# Substitutions in a nanobody against a DUF952 protein

The target was a DUF952 domain-containing protein from an Acidimicrobiales bacterium.

Target sequence: MLLHIISKSDLERAKASGEIAPPSLESEGFVHCSYPDQLLIPANQRFHGRSDLVALVLNPAAIAQPLVVEDSYGSGTSFPHVYGPIPMDAIDRVIDFQPEPDGSFVLPPALRDSSHPDPESS

Starting nanobody (VHH) sequence: EVQLLESGGGLVQPGGSLRLSCAASGRDYFFLLMAWFRQAPGKERELVSEIFLSGRTNYADSVKGRFTISRDNSKNTLYLQMNSLKPEDTAVYYCNAQYLEGGELAHYWGQGTLVTVSS

The two are predicted to dock like this:
Amino acid sequence: MLLHIISKSDLERAKASGEIAPPSLESEGFVHCSYPDQLLIPANQRFHGRSDLVALVLNPAAIAQPLVVEDSYGSGTSFPHVYGPIPMDAIDRVIDFQPEPDGSFVLPPALRDSSHPDPESS
Amino acid sequence: EVQLLESGGGLVQPGGSLRLSCAASGRDYFFLLMAWFRQAPGKERELVSEIFLSGRTNYADSVKGRFTISRDNSKNTLYLQMNSLKPEDTAVYYCNAQYLEGGELAHYWGQGTLVTVSS
Repeated sequence: MLLHIISKSDLERAKASGEIAPPSLESEGFVHCSYPDQLLIPANQRFHGRSDLVALVLNPAAIAQPLVVEDSYGSGTSFPHVYGPIPMDAIDRVIDFQPEPDGSFVLPPALRDSSHPDPESS
Repeated sequence: EVQLLESGGGLVQPGGSLRLSCAASGRDYFFLLMAWFRQAPGKERELVSEIFLSGRTNYADSVKGRFTISRDNSKNTLYLQMNSLKPEDTAVYYCNAQYLEGGELAHYWGQGTLVTVSS
């Protein structure tokens, strides 16, 4: 299961353009991704207190761009990086990703639950 | 505001077929994940099938090989072809779609359509 944290506004832009191309693609050359067991590392380091986020569940088979698992910053943990924009149809699920009251994140129930998560009514 | 309308339910004998439809009312929407759920009397609602934006599909084990989900993005319509129906398929079937608009992520539910499989 390949994950990407993105703002709702950036996802709206991706709907219009047809691809996910966050600022890291220009500034760092790749899109930051993670596996479920490492999601909270970037969430709590880079996104603390942000209430405008979602987690994308991506289908790697729909991503033609290079997927490289690497430790680009010497953190001691390797992360999946996609070297290019990700097409919108690589998105399997979009999961609301809200911080706790103290600004920290926990793993969303949809990513912990072995049963299929029920969508909420709006 | 998104409204989803199911149709195609009814009474059918075991072994029969039905085709369910779910249409979004109003304007052209860009849906992400779309799915069919069902709820039998006295039971919890369960996932029947889902179709991803990529066109990939997933099925509950109890319906694999008998049910086929599809979507027509040009008509904003979700379908469920149900073949070889069994009494245990009796339930209210609900359409569900994930939609992002104006910075809000929401799931929308239809009102449901009843499928009864009985002799």

The modelled site on the target included a helix bearing K8, L11, E12 and K15, a stretch from M88 to D96 that ran into a strand, and a loop near the C-terminus. Residues are numbered sequentially along each chain, not by an antibody scheme. All structures and outcomes here were computed, and binding was never measured.

Each trial made one substitution in the parent, meaning the best design up to that point.

## Trial 1: F52L

F52L, in CDR2, was predicted to improve binding greatly. The starting nanobody had no reliable placement on the target, whereas the variant docked with L52 against target D92. The smaller leucine may have fitted where a rigid aromatic ring could not. This variant became the parent.

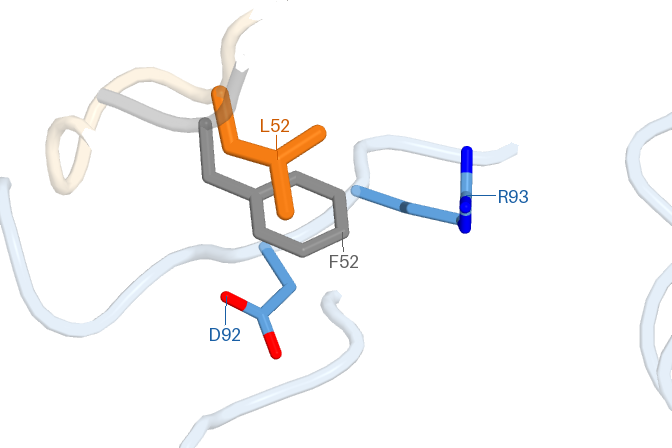
F52L near target D92 and R93, with the old side chain gray, the new one orange and target residues blue. Each close-up shows one of several predicted models, with close polar atoms joined by dashes; only those that persist from model to model count as bonds in the text.

## Trial 2: G103S

With G103S in CDR3, predicted affinity decreased sharply. The glycine backbone had hydrogen-bonded to target E12, and the variant could not be placed with confidence. Glycine allows backbone angles that other residues disfavor, and this loop may have needed them.

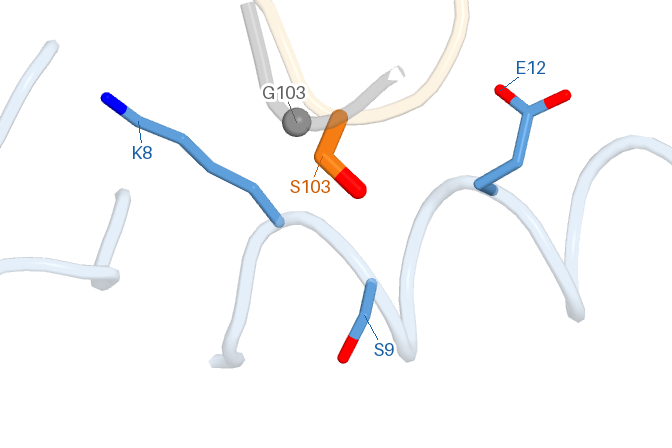
G103S with target K8, S9 and E12.

## Trial 3: Y29S

Y29S, in CDR1, was predicted to weaken binding. Neither residue touched the target consistently, but the nanobody shifted, and its F37, H107 and W109 lost their packing against target P119. The tyrosine may have supported the binding orientation indirectly.

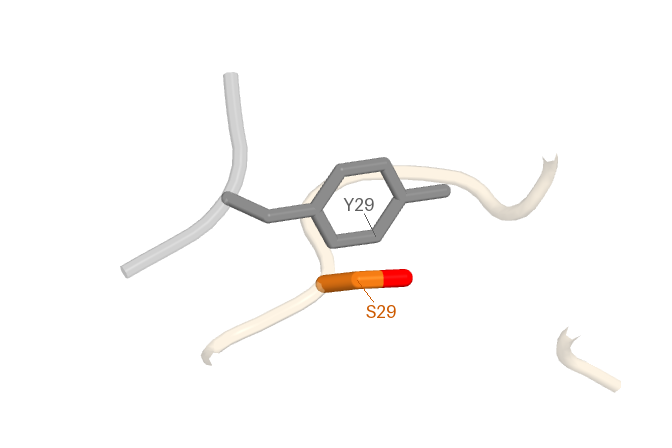
Y29S, with no target residue near enough to be drawn.

## Trial 4: E50H

The CDR2 substitution E50H was expected to reduce affinity substantially. E50 had formed a salt bridge with target R93 and a hydrogen bond to target H116; with histidine, no dependable binding mode emerged. Losing the negative charge opposite the arginine was a likely cause.

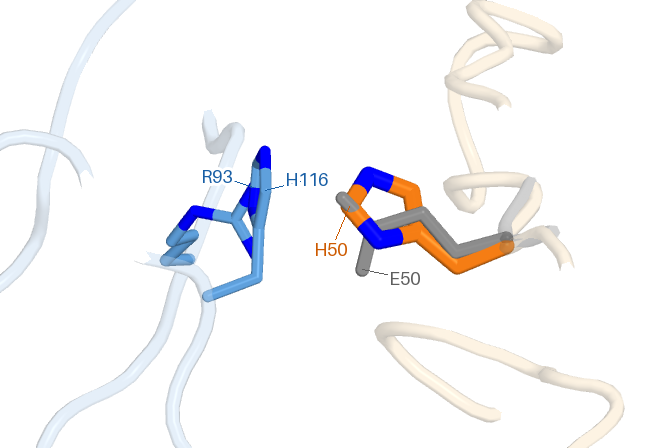
E50H laid onto the parent's pose, with target R93 and H116.

## Trial 5: Q98M

Q98M, in CDR3, was predicted to impair binding severely. Q98 had hydrogen-bonded to the backbone of target V94, and docking became uncertain without it. Methionine is similar in size but lacks the amide that probably anchored this position.

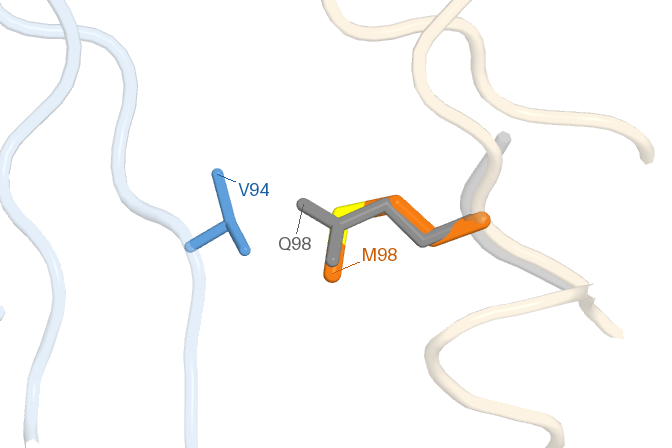
Q98M laid onto the parent's pose, with target V94.

## Trial 6: L105F

Predicted affinity fell steeply with L105F in CDR3. The leucine had rested against target V94 and D96, while the variant found no convincing placement. Phenylalanine is also hydrophobic, so the problem was probably its size or shape.

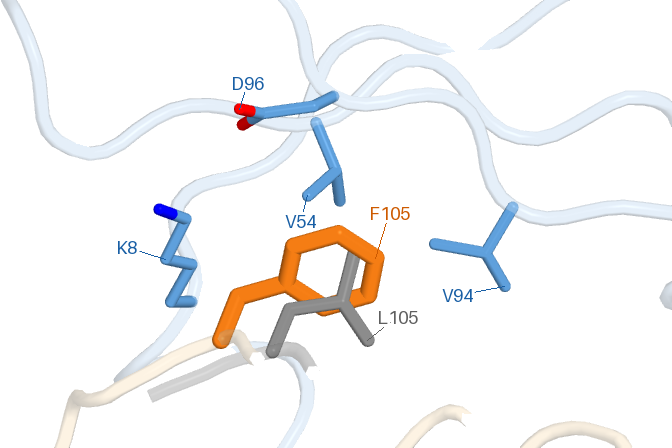
L105F with target K8, V54, V94 and D96.

## Trial 7: R56K

R56K, in CDR2, was expected to reduce affinity. Arginine had packed against target D92 and formed a salt bridge with it, but lysine held no lasting contact. Positive charge alone seemed insufficient without arginine's reach and broad guanidinium group.

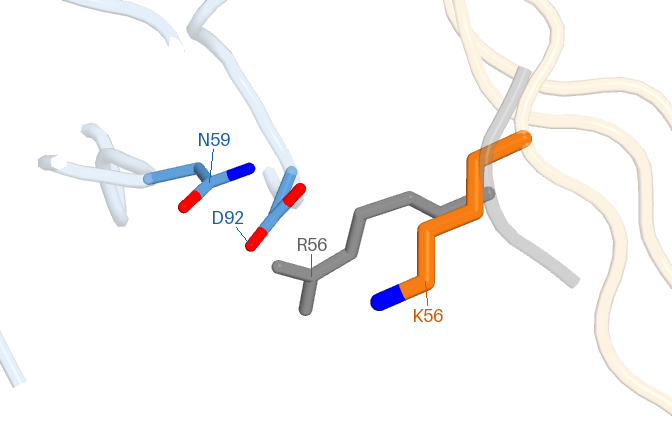
R56K with target N59 and D92.

## Trial 8: S54I

S54I, also in CDR2, was predicted to weaken binding greatly. Serine had only grazed target D89, I91 and D92, and isoleucine left the complex poorly defined. A branched hydrophobic side chain may have been too bulky beside these acidic residues.

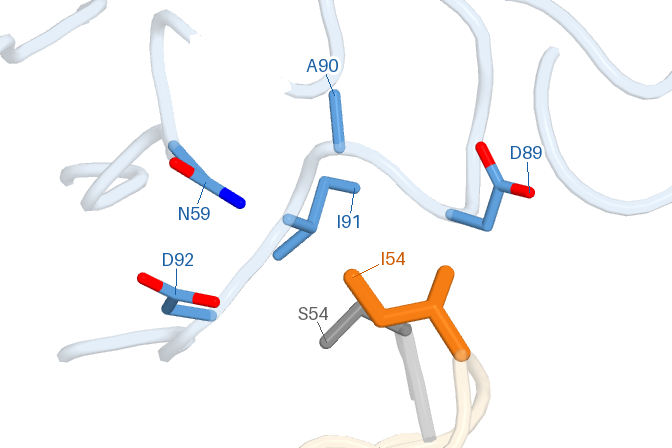
S54I laid onto the parent's pose, with target N59 and D89 through D92.

## Trial 9: Y99W

Y99W in CDR3 brought a large decrease in predicted affinity. Tyrosine had brushed target K15, whereas tryptophan made no consistent contact. So small a loss did not explain the size of the effect.

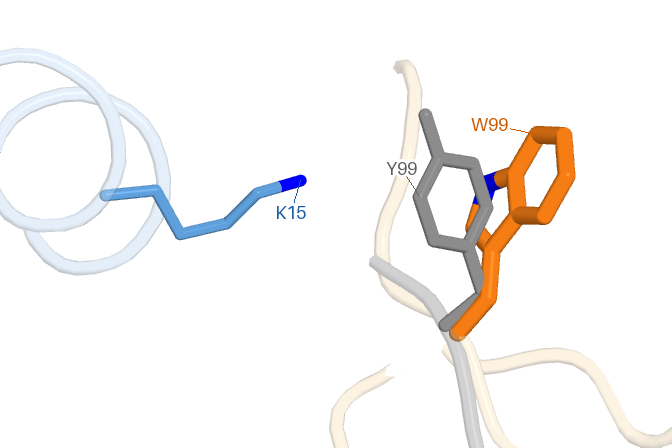
Y99W with target K15.

## Trial 10: L33G

L33G, in CDR1, was predicted to strengthen binding greatly. Leucine had made only glancing contact with target R93, and glycine made no stable contact itself. The gains came in CDR2, where L52 now packed against target R93 and L53 formed a backbone-to-backbone hydrogen bond with target D92. Removing the side chain probably let CDR2 settle closer to the strand. F52L+L33G became the parent.

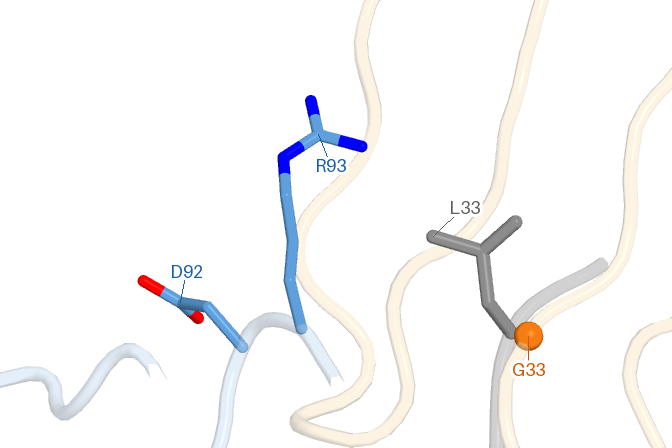
L33G with target D92 and R93.

## Trial 11: Q98E

In the new parent, Q98E was expected to reduce affinity sharply. Glutamine had still bonded to the backbone of target V94, but the variant had no reliable placement. Glutamate keeps glutamine's shape yet, like methionine, offers no side-chain hydrogen-bond donor, suggesting that the amide mattered.

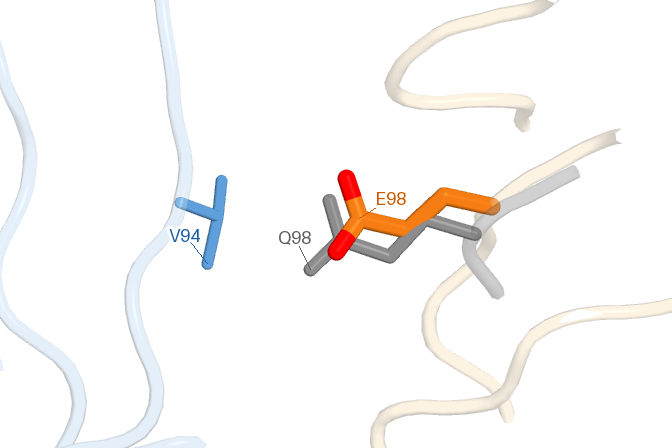
Q98E with target V94.

## Trial 12: G102R

G102R, in CDR3, was predicted to impair binding. The backbone hydrogen bond to target E12 survived, but nanobody L100 lost its backbone hydrogen bond to target K15, and framework W109 no longer packed against target E120. Adding a side chain may have altered how the loop sat.

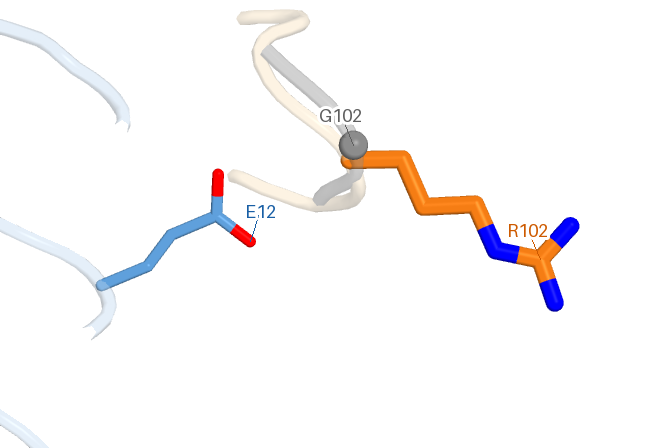
G102R with target E12.

## Trial 13: N58E

Predicted affinity decreased markedly with N58E in CDR2. A light touch on target R93 became a salt bridge, and nanobody L47 gained packing against target H116. However, the L100 bond to target K15 and the W109 packing against target E120 disappeared. The new charge pair may have drawn the nanobody away from more useful contacts.

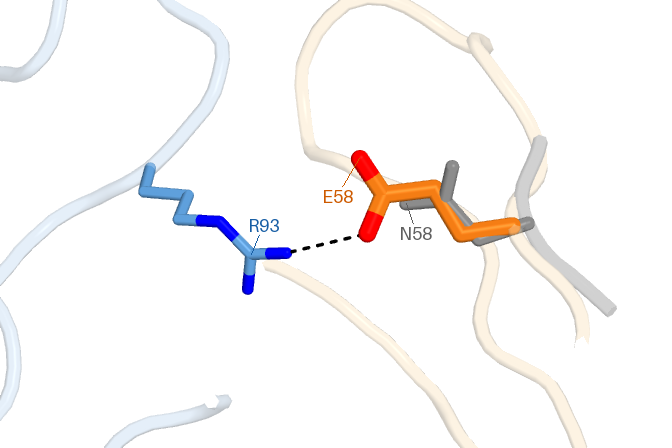
N58E with target R93.

## Trial 14: G102S

G102S was predicted to weaken binding. Like arginine, serine kept the backbone bond to target E12 while the L100 bond to target K15 and the W109 packing against target E120 were lost. Matching losses from such different side chains suggested a preference for glycine itself.

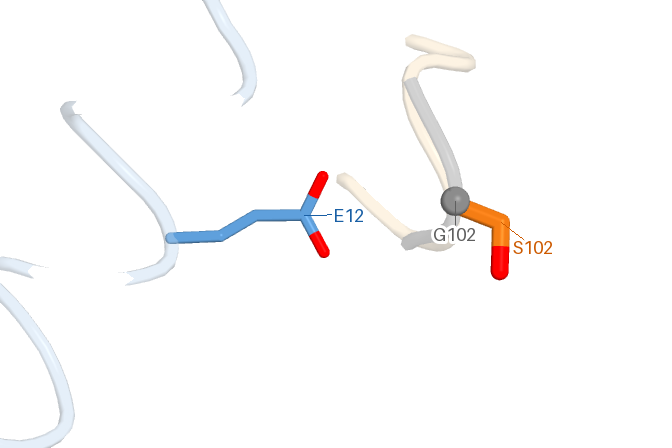
G102S with target E12.

## Trial 15: G103P

G103P was expected to reduce affinity greatly. Proline only skimmed target K8, and both positions 102 and 103 lost their backbone bonds to target E12. Proline lacks a backbone NH and, like serine here, may have disfavored the loop shape that glycine allowed.

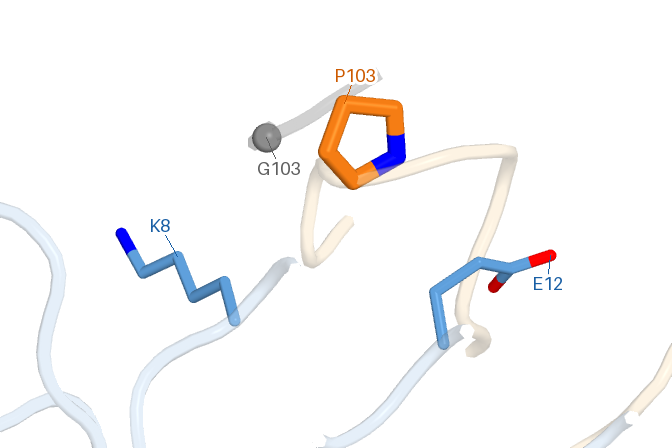
G103P with target K8 and E12.

## Trial 16: Y99Q

Y99Q was predicted to impair binding substantially. The faint contact with target K15 went, as did the packing of W109 against target E120. Since tryptophan also fared poorly, tyrosine may have shaped CDR3 in a way that its target contacts did not reveal.

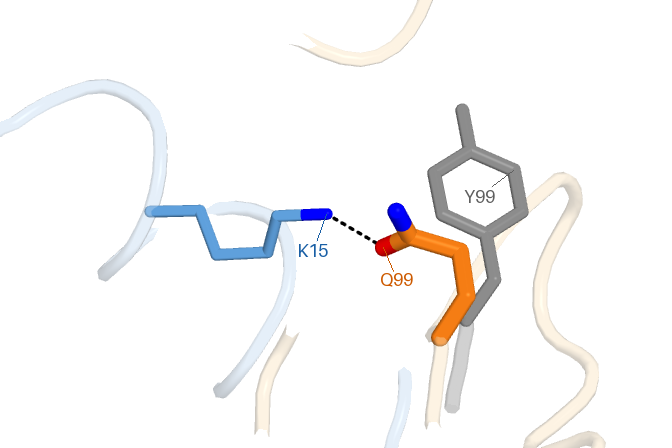
Y99Q with target K15.

## Trial 17: L100I

With L100I in CDR3, predicted affinity dropped sharply. Isoleucine kept leucine's packing against target K8, L11 and E12 and its backbone bond to K15, and added packing against K15. Elsewhere, L53 lost its backbone bond to target D92, S54 its packing against D92, and W109 its packing against target E120. Branching nearer the backbone may have tilted the nanobody.

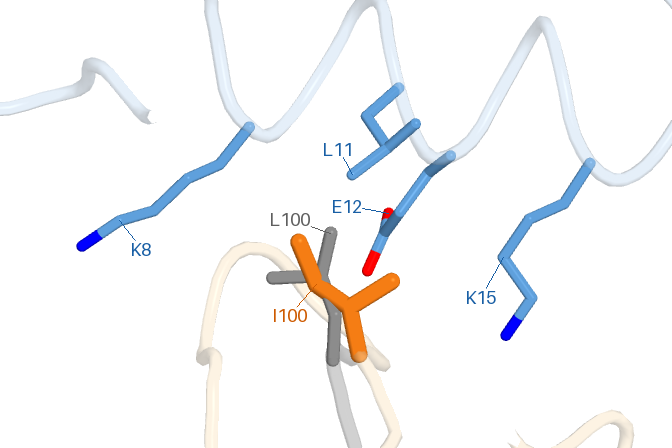
L100I with target K8, L11, E12 and K15.

## Trial 18: L52G

L52G was predicted to weaken binding. Leucine had packed against target D92 and R93, whereas glycine hardly reached I91 and D92. Also lost were the E50 salt bridge to target R93, the L53 backbone bond to target D92 and the W109 packing against target E120. Together with trial 1, this suggested that a medium-sized side chain suited position 52.

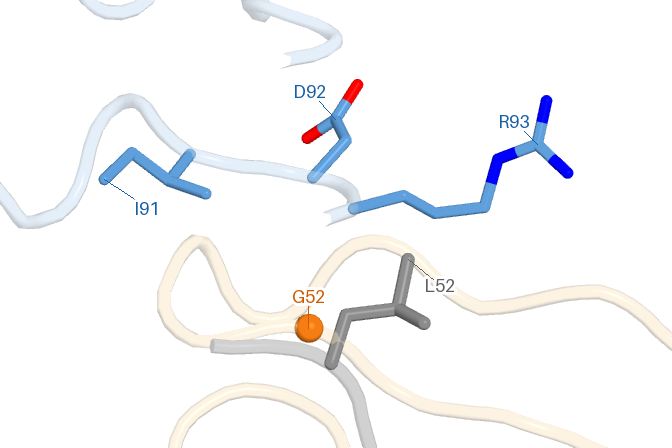
L52G with target I91, D92 and R93.

## The resulting design: L33G+F52L

The best design carried L33G+F52L and was predicted to bind far more strongly than the starting nanobody, although confidence in its modelled interface was only moderate.

Final sequence: EVQLLESGGGLVQPGGSLRLSCAASGRDYFFLGMAWFRQAPGKERELVSEILLSGRTNYADSVKGRFTISRDNSKNTLYLQMNSLKPEDTAVYYCNAQYLEGGELAHYWGQGTLVTVSS

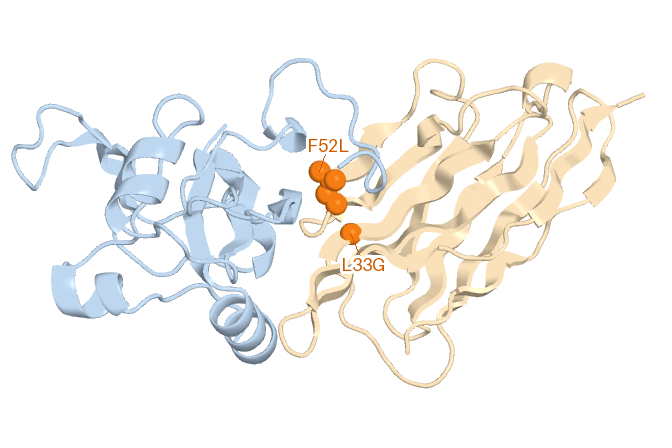
The whole final complex, with the target pale blue, the nanobody pale orange and the L33G+F52L substitutions as orange spheres.

## What this target wants from a binder

Along the target's strand, the predictions favored complementary charges and a close approach by CDR2: glutamate at nanobody position 50 for target R93, arginine at 56 for target D92, and leucine at 52 against both. Glycine at 33 appeared to make room, while L53 and a small, polar S54 bonded to the target's backbone. Beside target V94, the preferred residues were glutamine at 98 and leucine at 105.

At the target's helix, the predictions favored leucine at 100, a neighboring tyrosine at 99, and glycines at 102 and 103 offering their backbones to target E12. Nanobody F37, H107 and W109 lay against target P119 and E120, perhaps with indirect support from Y29. Those three, like F30 against target K15 and M88 and L32 against target V94, were never varied.

The predictions argued against extra bulk at 52, 54 and 105, and against replacing the CDR3 glycines. Conservative substitutions such as R56K, Q98E and L100I were also disfavored, as was a new salt bridge from position 58 that came with losses elsewhere in the interface.